# A helical minibinder at the methionine-rich edge of a lipoyl-binding domain

A lysine flanked by two methionines, set in a loop between strands, marks this site on a lipoyl-binding domain-containing protein from Planctomycetia. Around it lie further methionine, proline and threonine side chains. The binder is a 75-residue minibinder that faces them with its first two helices and the connecting loop.

Target sequence: MFYELNGQPRDVNVLDRALEPREVTRTKADPSDPLQVAAPMPGLVVNVAVQAGDRVGRGQKLLTMEAMKMETTLYAELEGRIAELFVKPGTQVQTGELVLRMERIAEEASAPAK

Starting binder: SYFDELRETYEYFRRYRSKRAIRWFLEFLRMFIRRLEREIRRDPRNSGYKRRLLRLARRIFRELDRIYREIERAQ

Structure prediction before any mutation:
């Protein structure tokens, strides 16, 4: 009789670092929520021009991506603050995937919004 | 493939009809079409794939341009 334990499947589920570093965690944006910014087509994020906590104005550059070998830019559709980023340079995205989430500027700081 | 990317993106914008997002994609398509036209002119002998892709891109442009104008007139 003997005891042998191991298995070293290393966990072949979504947590396997060789298969899914972040694909499972990337959620589709809710199209009815204007604060959720989606990737408009498949591509590679080249640069992110904002950080969490930043205030952004309508039309401000949020990030650039390469789609079909052309560099293109995503802009803010409304004024707000960046609540959370889900991408960084080098992230591959698909159409509709959430790339960042905004929040409305609250009155907590009493700063005027631009 | 680029065919799948274009079709998938087109179907997304047909469904969700954001005026600004459609305008973004129309501008993207215009640049892409011009690039394909230049690449075909440079190497016409090996352009079958690019000519098919150009035909699809032009069709999507026309269809989304009609949708964009419809949204614009409704506002």
């Amino acid at each position: 009789m003997f005891y042998e334990l191991n298995g070293q499947p290393r966990d072949v589920n979504v947590l396997d670092r060789a298969l899914e570093p972040r694909e499972v965690t990337r959620t589709k944006a809710d199209p009815s929520d204007p604060l959720q910014v989606a990737a408009p087509m498949p591509g590679l994020v080249v640069n992110v021009a904002v950080q969490a906590g930043d205030r952004v104005g309508r039309g401000q550059k949020l990030l650039t991506m390469e789609a079909m070998k052309m560099e293109t830019t995503l802009y803010a559709e409304l004024e707000g603050r960046i609540a959370e980023l889900f991408v960084k340079p080098g992230t591959q995205v698909q159409t509709g995937e959430l790339v960042l989430r905004m929040e409305r500027i609250a009155e907590e700081a009493s700063a005027p919004a631009k | 493939s680029y065919f799948d990317e274009l079709r998938e993106t087109y179907e997304y914008f047909r469904r969700y009809r954001s005026k600004r997002a459609i305008r973004w994609f129309l501008e993207f398509l215009r640049m892409f079409i011009r690039r394909l036209e230049r690449e075909i002119r440079r190497d016409p002998r090996n352009s079958g794939y690019k000519r098919r892709l150009l035909r699809l891109a032009r069709r999507i442009f026309r269809e989304l341009d009609r949708i964009y104008r419809e949204i614009e007139r409704a506002q």

Every judgment of binding here comes from a calculation on the interface, and the structures too are predicted rather than measured. Each variant is compared with the template, the best design up to that point. Edits always refer to the binder.

## The methionine patch

The first variant, Y16F/F28Y, is predicted to bind worse than the starting design, which remains the template. In the binder's loop, Tyr16 rests against the target's Pro31, whereas phenylalanine finds no steady partner. On helix 2, Phe28 lies among the target's Met41, Ala67, Met68 and Met70. Tyrosine keeps the methionine contacts, reaches Thr72 and hydrogen-bonds to the Ala67 backbone. Burying a hydroxyl may cost more than that bond repays, but either edit could be responsible.

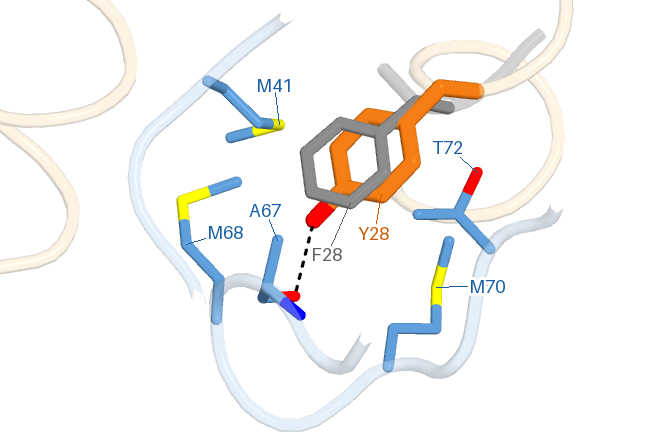
F28Y beside Met41, Ala67, Met68, Met70 and Thr72, with the old side chain gray, the new one orange and target residues blue. The close-ups each come from a single predicted structure, whose polar contacts are dashed; only those that persist from model to model count as bonds in the text.

With Y2I, predicted affinity falls. Tyr2, at the start of helix 1, lies against the target's Met68, and the isoleucine variant cannot be placed with confidence. A flat ring may cover the methionine better than a short, branched side chain does.

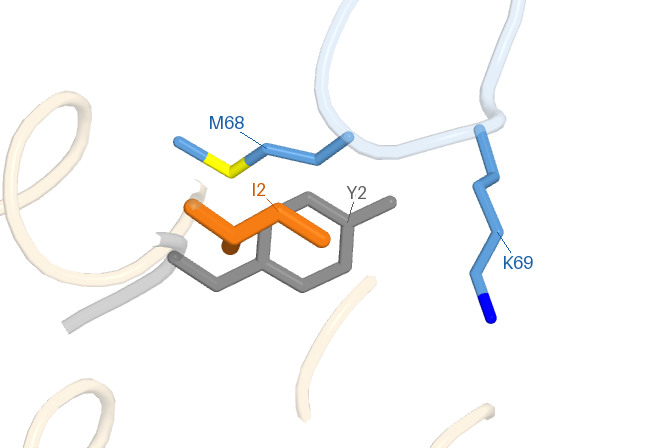
Y2I near the target's Met68 and Lys69.

## The threonine strand and the binder's loop

W24H is favored by the calculation and becomes the template. Trp24, on helix 2, spans the target's Pro40, Met41, Thr72 and Leu74 and hydrogen-bonds to the Thr73 backbone. Histidine keeps that bond, lies along Thr73 and Leu74, and adds a hydrogen bond to Thr72. On helix 1, the binder's Thr9 also gains one to the target's Thr95. A smaller, more polar ring seems to suit this threonine-lined strand and may let the helices settle differently.

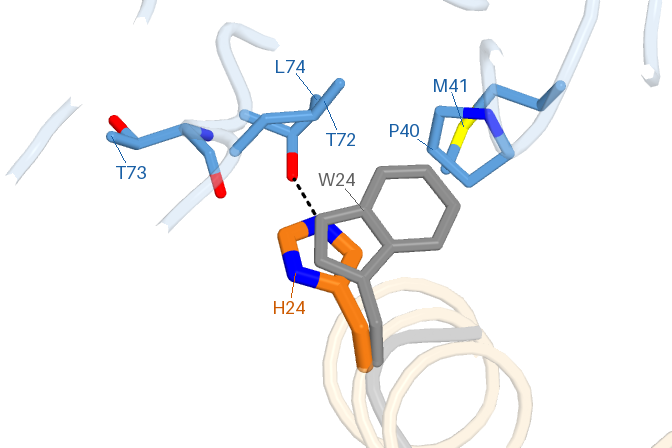
W24H with the target's Pro40, Met41, Thr72, Thr73 and Leu74, the old binder laid onto the new pose.

Y16R scores below the new template. Arginine touches the target's Pro31 just as tyrosine does, and the binder's Arg35 regains a contact with the target's Lys69, so the contacts do not explain the decline.

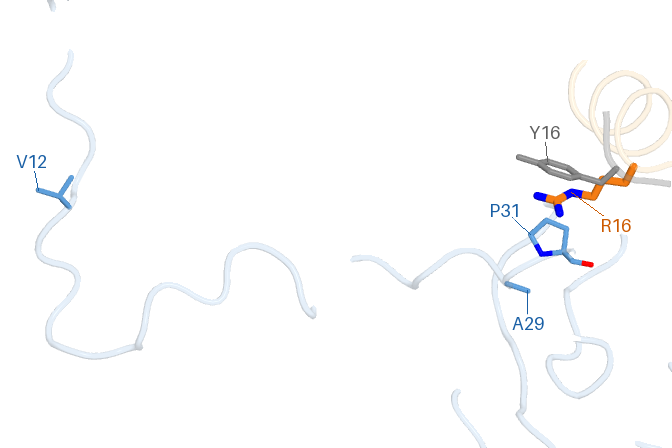
Y16R near the target's Val12, Ala29 and Pro31.

## The hydrophobic center and its flanks

For F28R, predicted binding is far weaker. The template's Phe28 is surrounded by the target's Met41, Ala67, Met68, Met70 and now Thr72, while the arginine variant yields no reliable complex. A charge is probably costly to bury among these largely nonpolar side chains.

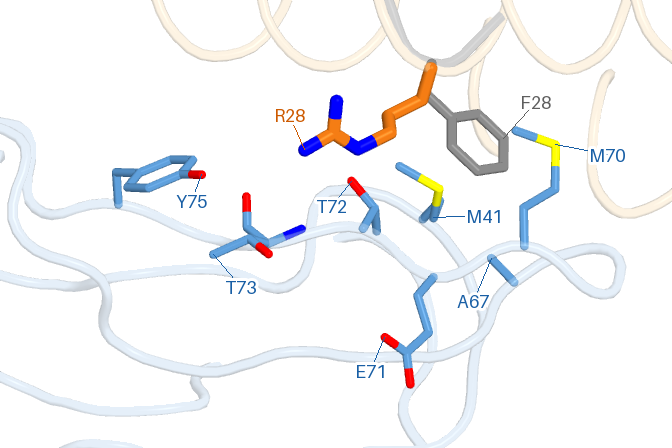
F28R laid onto the template's pose, with target residues including Met41, Ala67, Met70 and Thr72.

The pair Y12S/Y16D is strongly disfavored by the calculation. In the template, Tyr12 on helix 1 covers the target's Thr95 and Gly96, and Tyr16 meets its Pro31. With both rings replaced by short polar groups, the binder's position becomes uncertain. Lost surface is a plausible cause, though it cannot be apportioned between the edits.

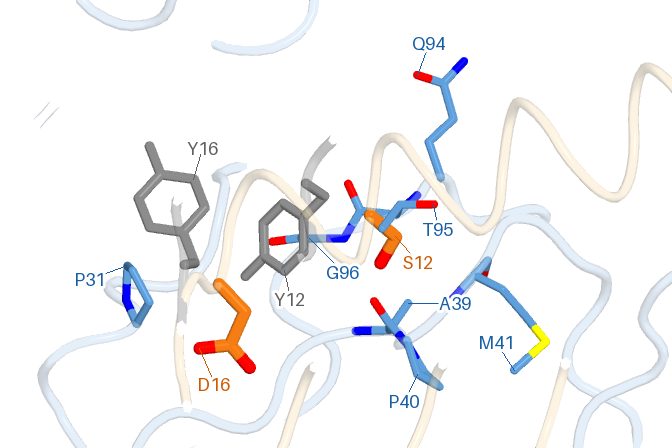
Y12S/Y16D laid onto the template's pose, with target residues including Pro31, Thr95 and Gly96.

L6F/F32V lowers predicted affinity. Position 6 on helix 1 still touches the target's Met68, and position 32 on helix 2 still touches Met68 and Met70. Since the partners are unchanged, the cause is unclear; enlarging one side chain while shrinking the other may spoil the fit.

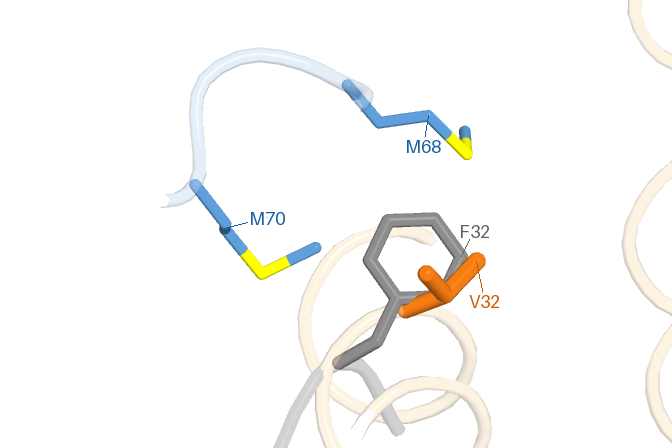
F32V against the target's Met68 and Met70.

## The proline-rich rim

T9N/S18D is predicted to bind far better, and both edits pass into the template. Like Thr9, Asn9 touches and hydrogen-bonds to the target's Thr95, but it also reaches Met41 and bonds to the Pro40 backbone. In the binder's loop, Ser18 only grazes the target's Glu77, whereas Asp18 settles against Pro31. The binder's Glu5 loses contact with the target's Pro42. This variant alone cannot show which edit supplies the gain.

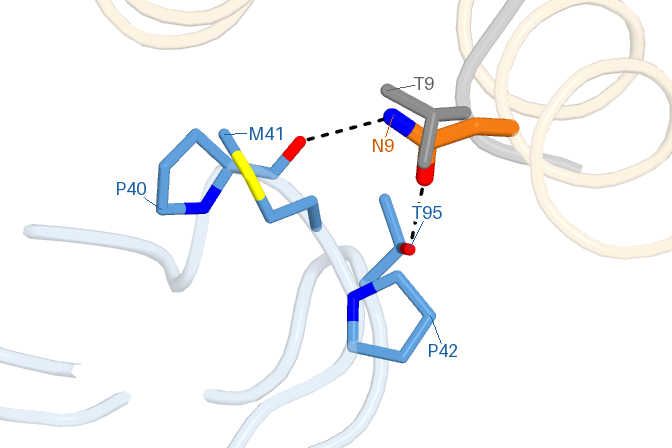
T9N among the target's Pro40, Met41, Pro42 and Thr95.

Y12I scores far below this template. Tyrosine extends across the target's Thr95 and Gly96, but isoleucine reaches only Thr95. The binder's Tyr16 takes up the Gly96 contact, and its Arg20 forms hydrogen bonds to the target backbone at Pro34 and Gln36, evidently without compensating. Glycine leaves its backbone exposed, a surface that a flat ring is probably better shaped to cover.

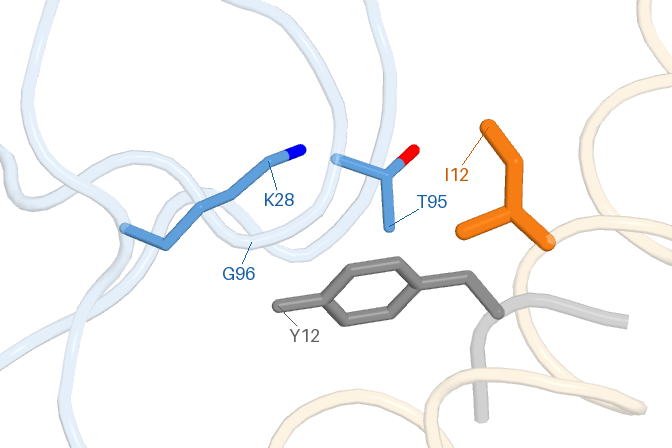
Y12I near the target's Lys28, Thr95 and Gly96.

## The strand face and its acidic neighbor

Under the reversion H24W, predicted affinity falls steeply. His24 here lies against the target's Pro40 and Leu74. Tryptophan keeps both and adds Val37, but the binder's Phe28 loses touch with the target's Thr72. The larger ring may hold helix 2 away from its best seat, despite touching more of the target itself.

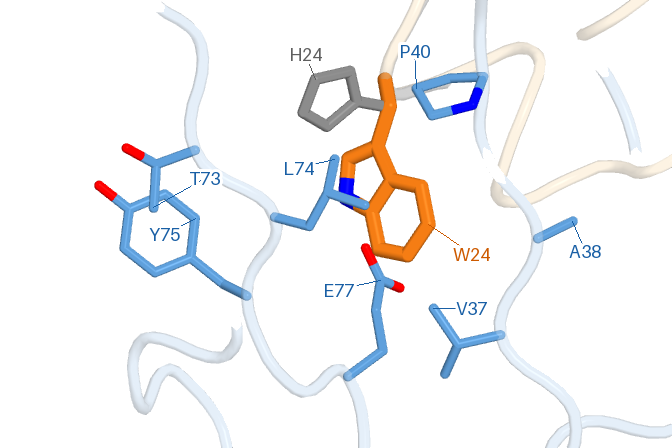
H24W with target residues including Val37, Pro40 and Leu74.

D18Y/H24W also gives much weaker predicted binding. Tyr18 retains the aspartate's contact with the target's Pro31, extends to Ala38 and hydrogen-bonds to the Gln36 backbone, while Trp24 again adds Val37. Tryptophan alone carries a large penalty, so the tyrosine's own effect is unknown beyond its failure to rescue the design.

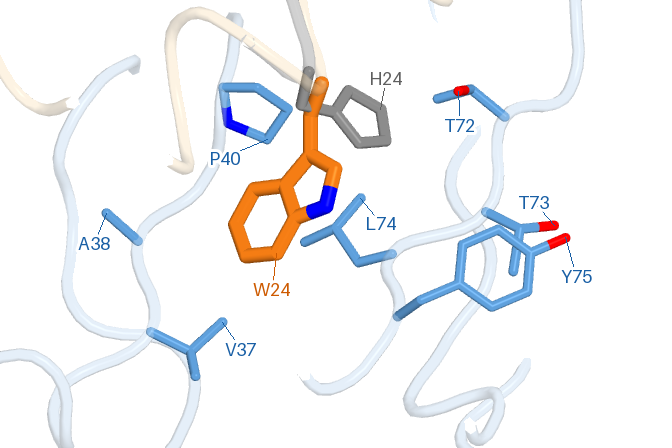
H24W in the D18Y/H24W variant, with target residues including Val37, Ala38, Pro40 and Leu74.

R20E/R23F is predicted to bind far worse. On helix 2 of the template, Arg20 lies along the target's Pro34 and Glu77, and Arg23 forms a salt bridge with Glu77. No dependable arrangement emerges for the variant. One edit brings a negative charge toward the glutamate and the other removes its salt-bridge partner, so either could contribute.

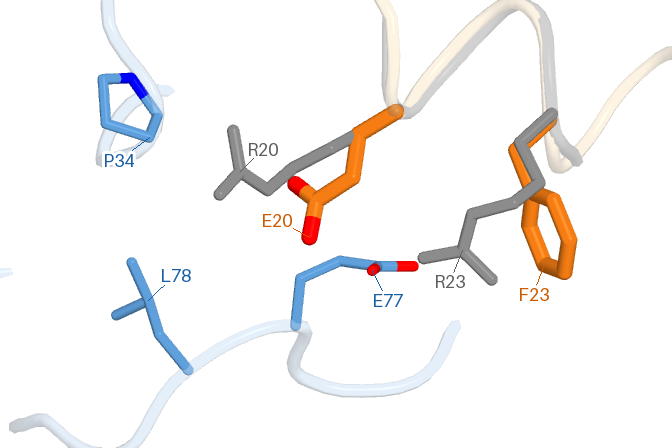
R20E/R23F laid onto the template's pose near the target's Pro34, Glu77 and Leu78.

## Helix 1 and the surface beneath it

Y12A/R17N is disfavored by the calculation. Ala12 keeps the target's Thr95 but not Gly96, and loop position 17 only brushes Pro31 with either side chain. The binder's Asn9 and Phe13 both lose their links to the target's Pro40, suggesting that helix 1 shifts without the tyrosine. Tyr16 and Arg20 make the same new contacts as in Y12I, and the structures leave unexplained why this variant suffers less.

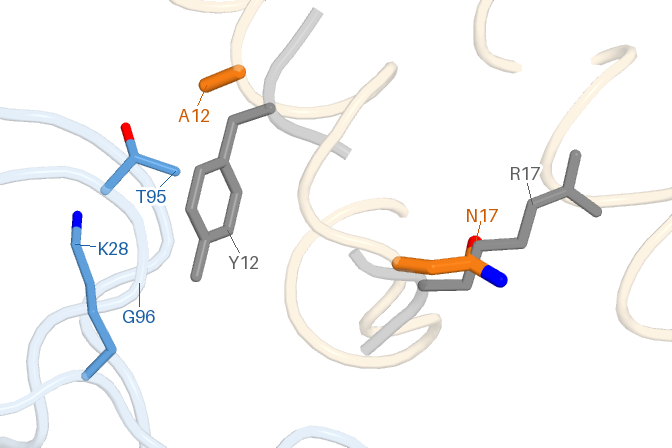
Y12A/R17N, with the target's Lys28, Thr95 and Gly96 drawn.

With N9E/M31I, predicted affinity drops sharply. Glu9 still hydrogen-bonds to the target's Thr95 and now touches Pro42, but the bond to the Pro40 backbone is gone: a carboxylate cannot donate to a carbonyl as an amide can. The binder's Tyr12 also leaves the target's Gly96, and its Phe13 leaves Pro40. On helix 2, Ile31 meets the target's Met70 more fully than Met31 does. The lost contacts point toward the glutamate, but the edits are not tested separately.

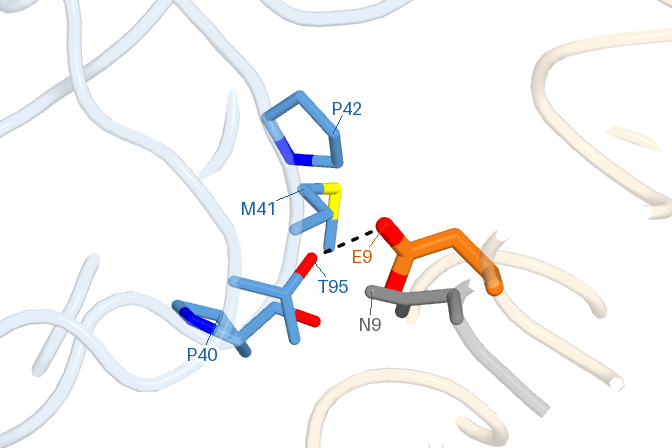
N9E among the target's Pro40, Met41, Pro42 and Thr95.

F13L leaves predicted binding about the same, and the template is kept. Phe13 on helix 1 sits against the target's Pro40 and Thr95, which leucine only skims. The binder's Arg20 meanwhile gains hydrogen bonds to the target backbone at Pro34 and Gln36. These may offset the looser packing, or the ring may simply contribute little.

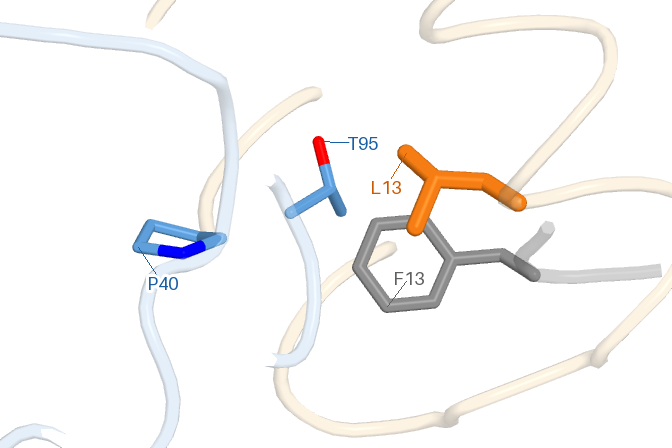
F13L beside the target's Pro40 and Thr95.

## Around Met41 and Pro42 of the target

The calculation strongly disfavors E5Y/F25G. On helix 1, Glu5 makes only slight contact with the target's Met68, whereas Tyr5 lies against Met68 and Pro42 and bonds to the Pro42 backbone. Gly25, however, all but gives up the contact that Phe25 makes with the target's Met41, and the binder's Asn9 loses most of its interactions. Glycine could both leave a cavity and destabilize helix 2, although the tyrosine might also displace helix 1.

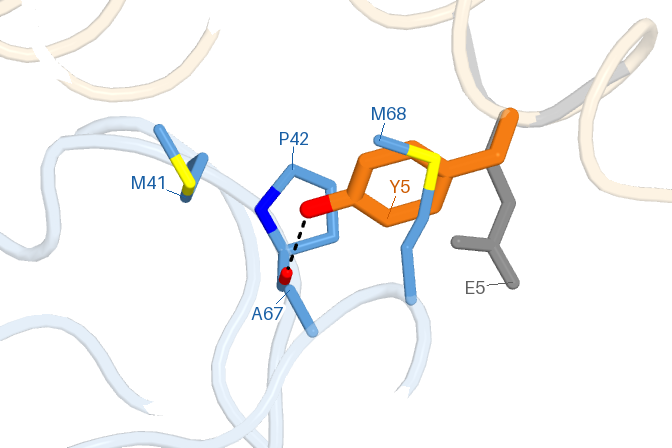
E5Y near the target's Met41, Pro42, Ala67 and Met68, the old binder laid onto the new pose.

F28P scores far below the template. It removes the ring that sits among the target's Met41, Met68 and Met70, and the resulting complex is too uncertain to interpret. Proline offers much less surface and lacks the backbone NH that helix 2 needs, so both packing and fold probably suffer.

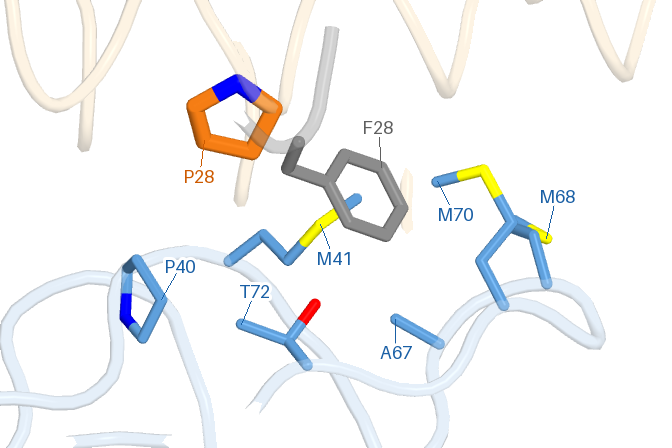
F28P with target residues including Met41, Met68, Met70 and Thr72.

For N9T, predicted affinity rises, and threonine returns to the template. It gives up the asparagine's contact with the target's Met41 and its bond to the Pro40 backbone, keeping the contact and hydrogen bond with Thr95. The binder's Glu5 regains the target's Pro42, and its Tyr12 reaches the target's Lys28, so the compact side chain may seat helix 1 better. This reversion also isolates S18D, which emerges as the source of the large gain in T9N/S18D.

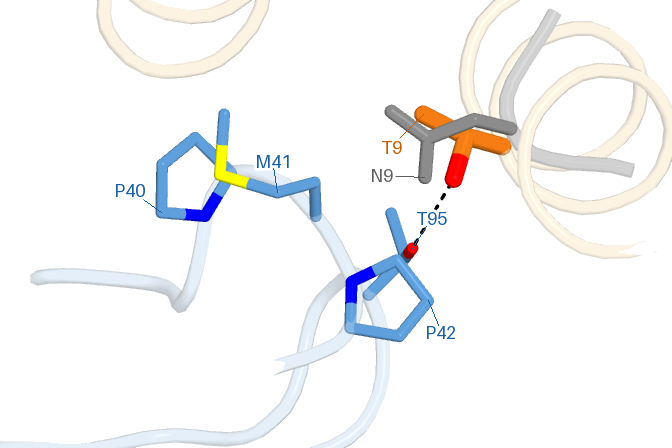
N9T among the target's Pro40, Met41, Pro42 and Thr95.

E5D/D18A is predicted to bind worse and is not adopted. Asp5 still touches the target's Pro42, but Ala18 hardly reaches Pro31, and the salt bridge between the binder's Arg23 and the target's Glu77 disappears. The aspartate at 18 may help organize the loop and the start of helix 2, though a share for E5D cannot be excluded.

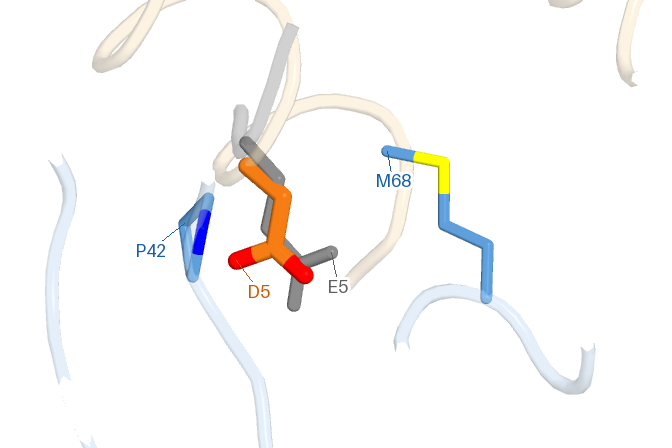
E5D near the target's Pro42 and Met68.

## The assembled interface

The best design overall differs from the start by S18D/W24H. Its predicted binding is far stronger, and its interface is modelled with confidence.

Final binder: SYFDELRETYEYFRRYRDKRAIRHFLEFLRMFIRRLEREIRRDPRNSGYKRRLLRLARRIFRELDRIYREIERAQ

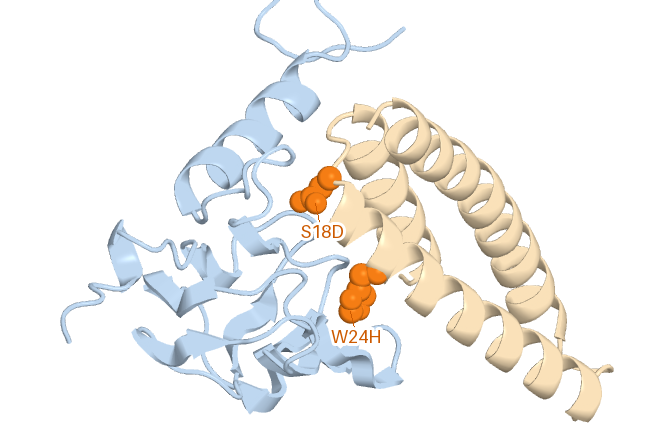
The whole final complex, with the target pale blue, the binder pale orange and the side chains that differ from the start as orange spheres.

The predictions favor a nonpolar cover for the target's methionines. Binder Phe28 is central, touching Met41, Met68 and Met70. Around it, Phe25 meets Met41, Phe32 meets Met68 and Met70, and Tyr2 and Leu6 meet Met68. Single edits support the rings at 2 and 28; the evidence for 6, 25 and 32 comes only from paired edits.

Around this center, the calculation prefers histidine at binder position 24, facing the target's Thr72 and Leu74, and threonine at 9, hydrogen-bonded to Thr95. It favors a tyrosine at 12 lying over the target's Thr95 and Gly96, and an aspartate at 18 beside Pro31. Tyrosine is preferred to arginine at 16, while 13 tolerates leucine. Arg20 and Arg23, judged only together, appear worth keeping opposite the target's Glu77.

The predictions argue against arginine or proline at 28, tryptophan at 24, isoleucine at 2, and replacing the ring at 12 with a smaller side chain. They also caution against judging a residue by its own contacts: at both 9 and 24, the smaller side chain is predicted to bind better, apparently because its neighbors fit the target more closely.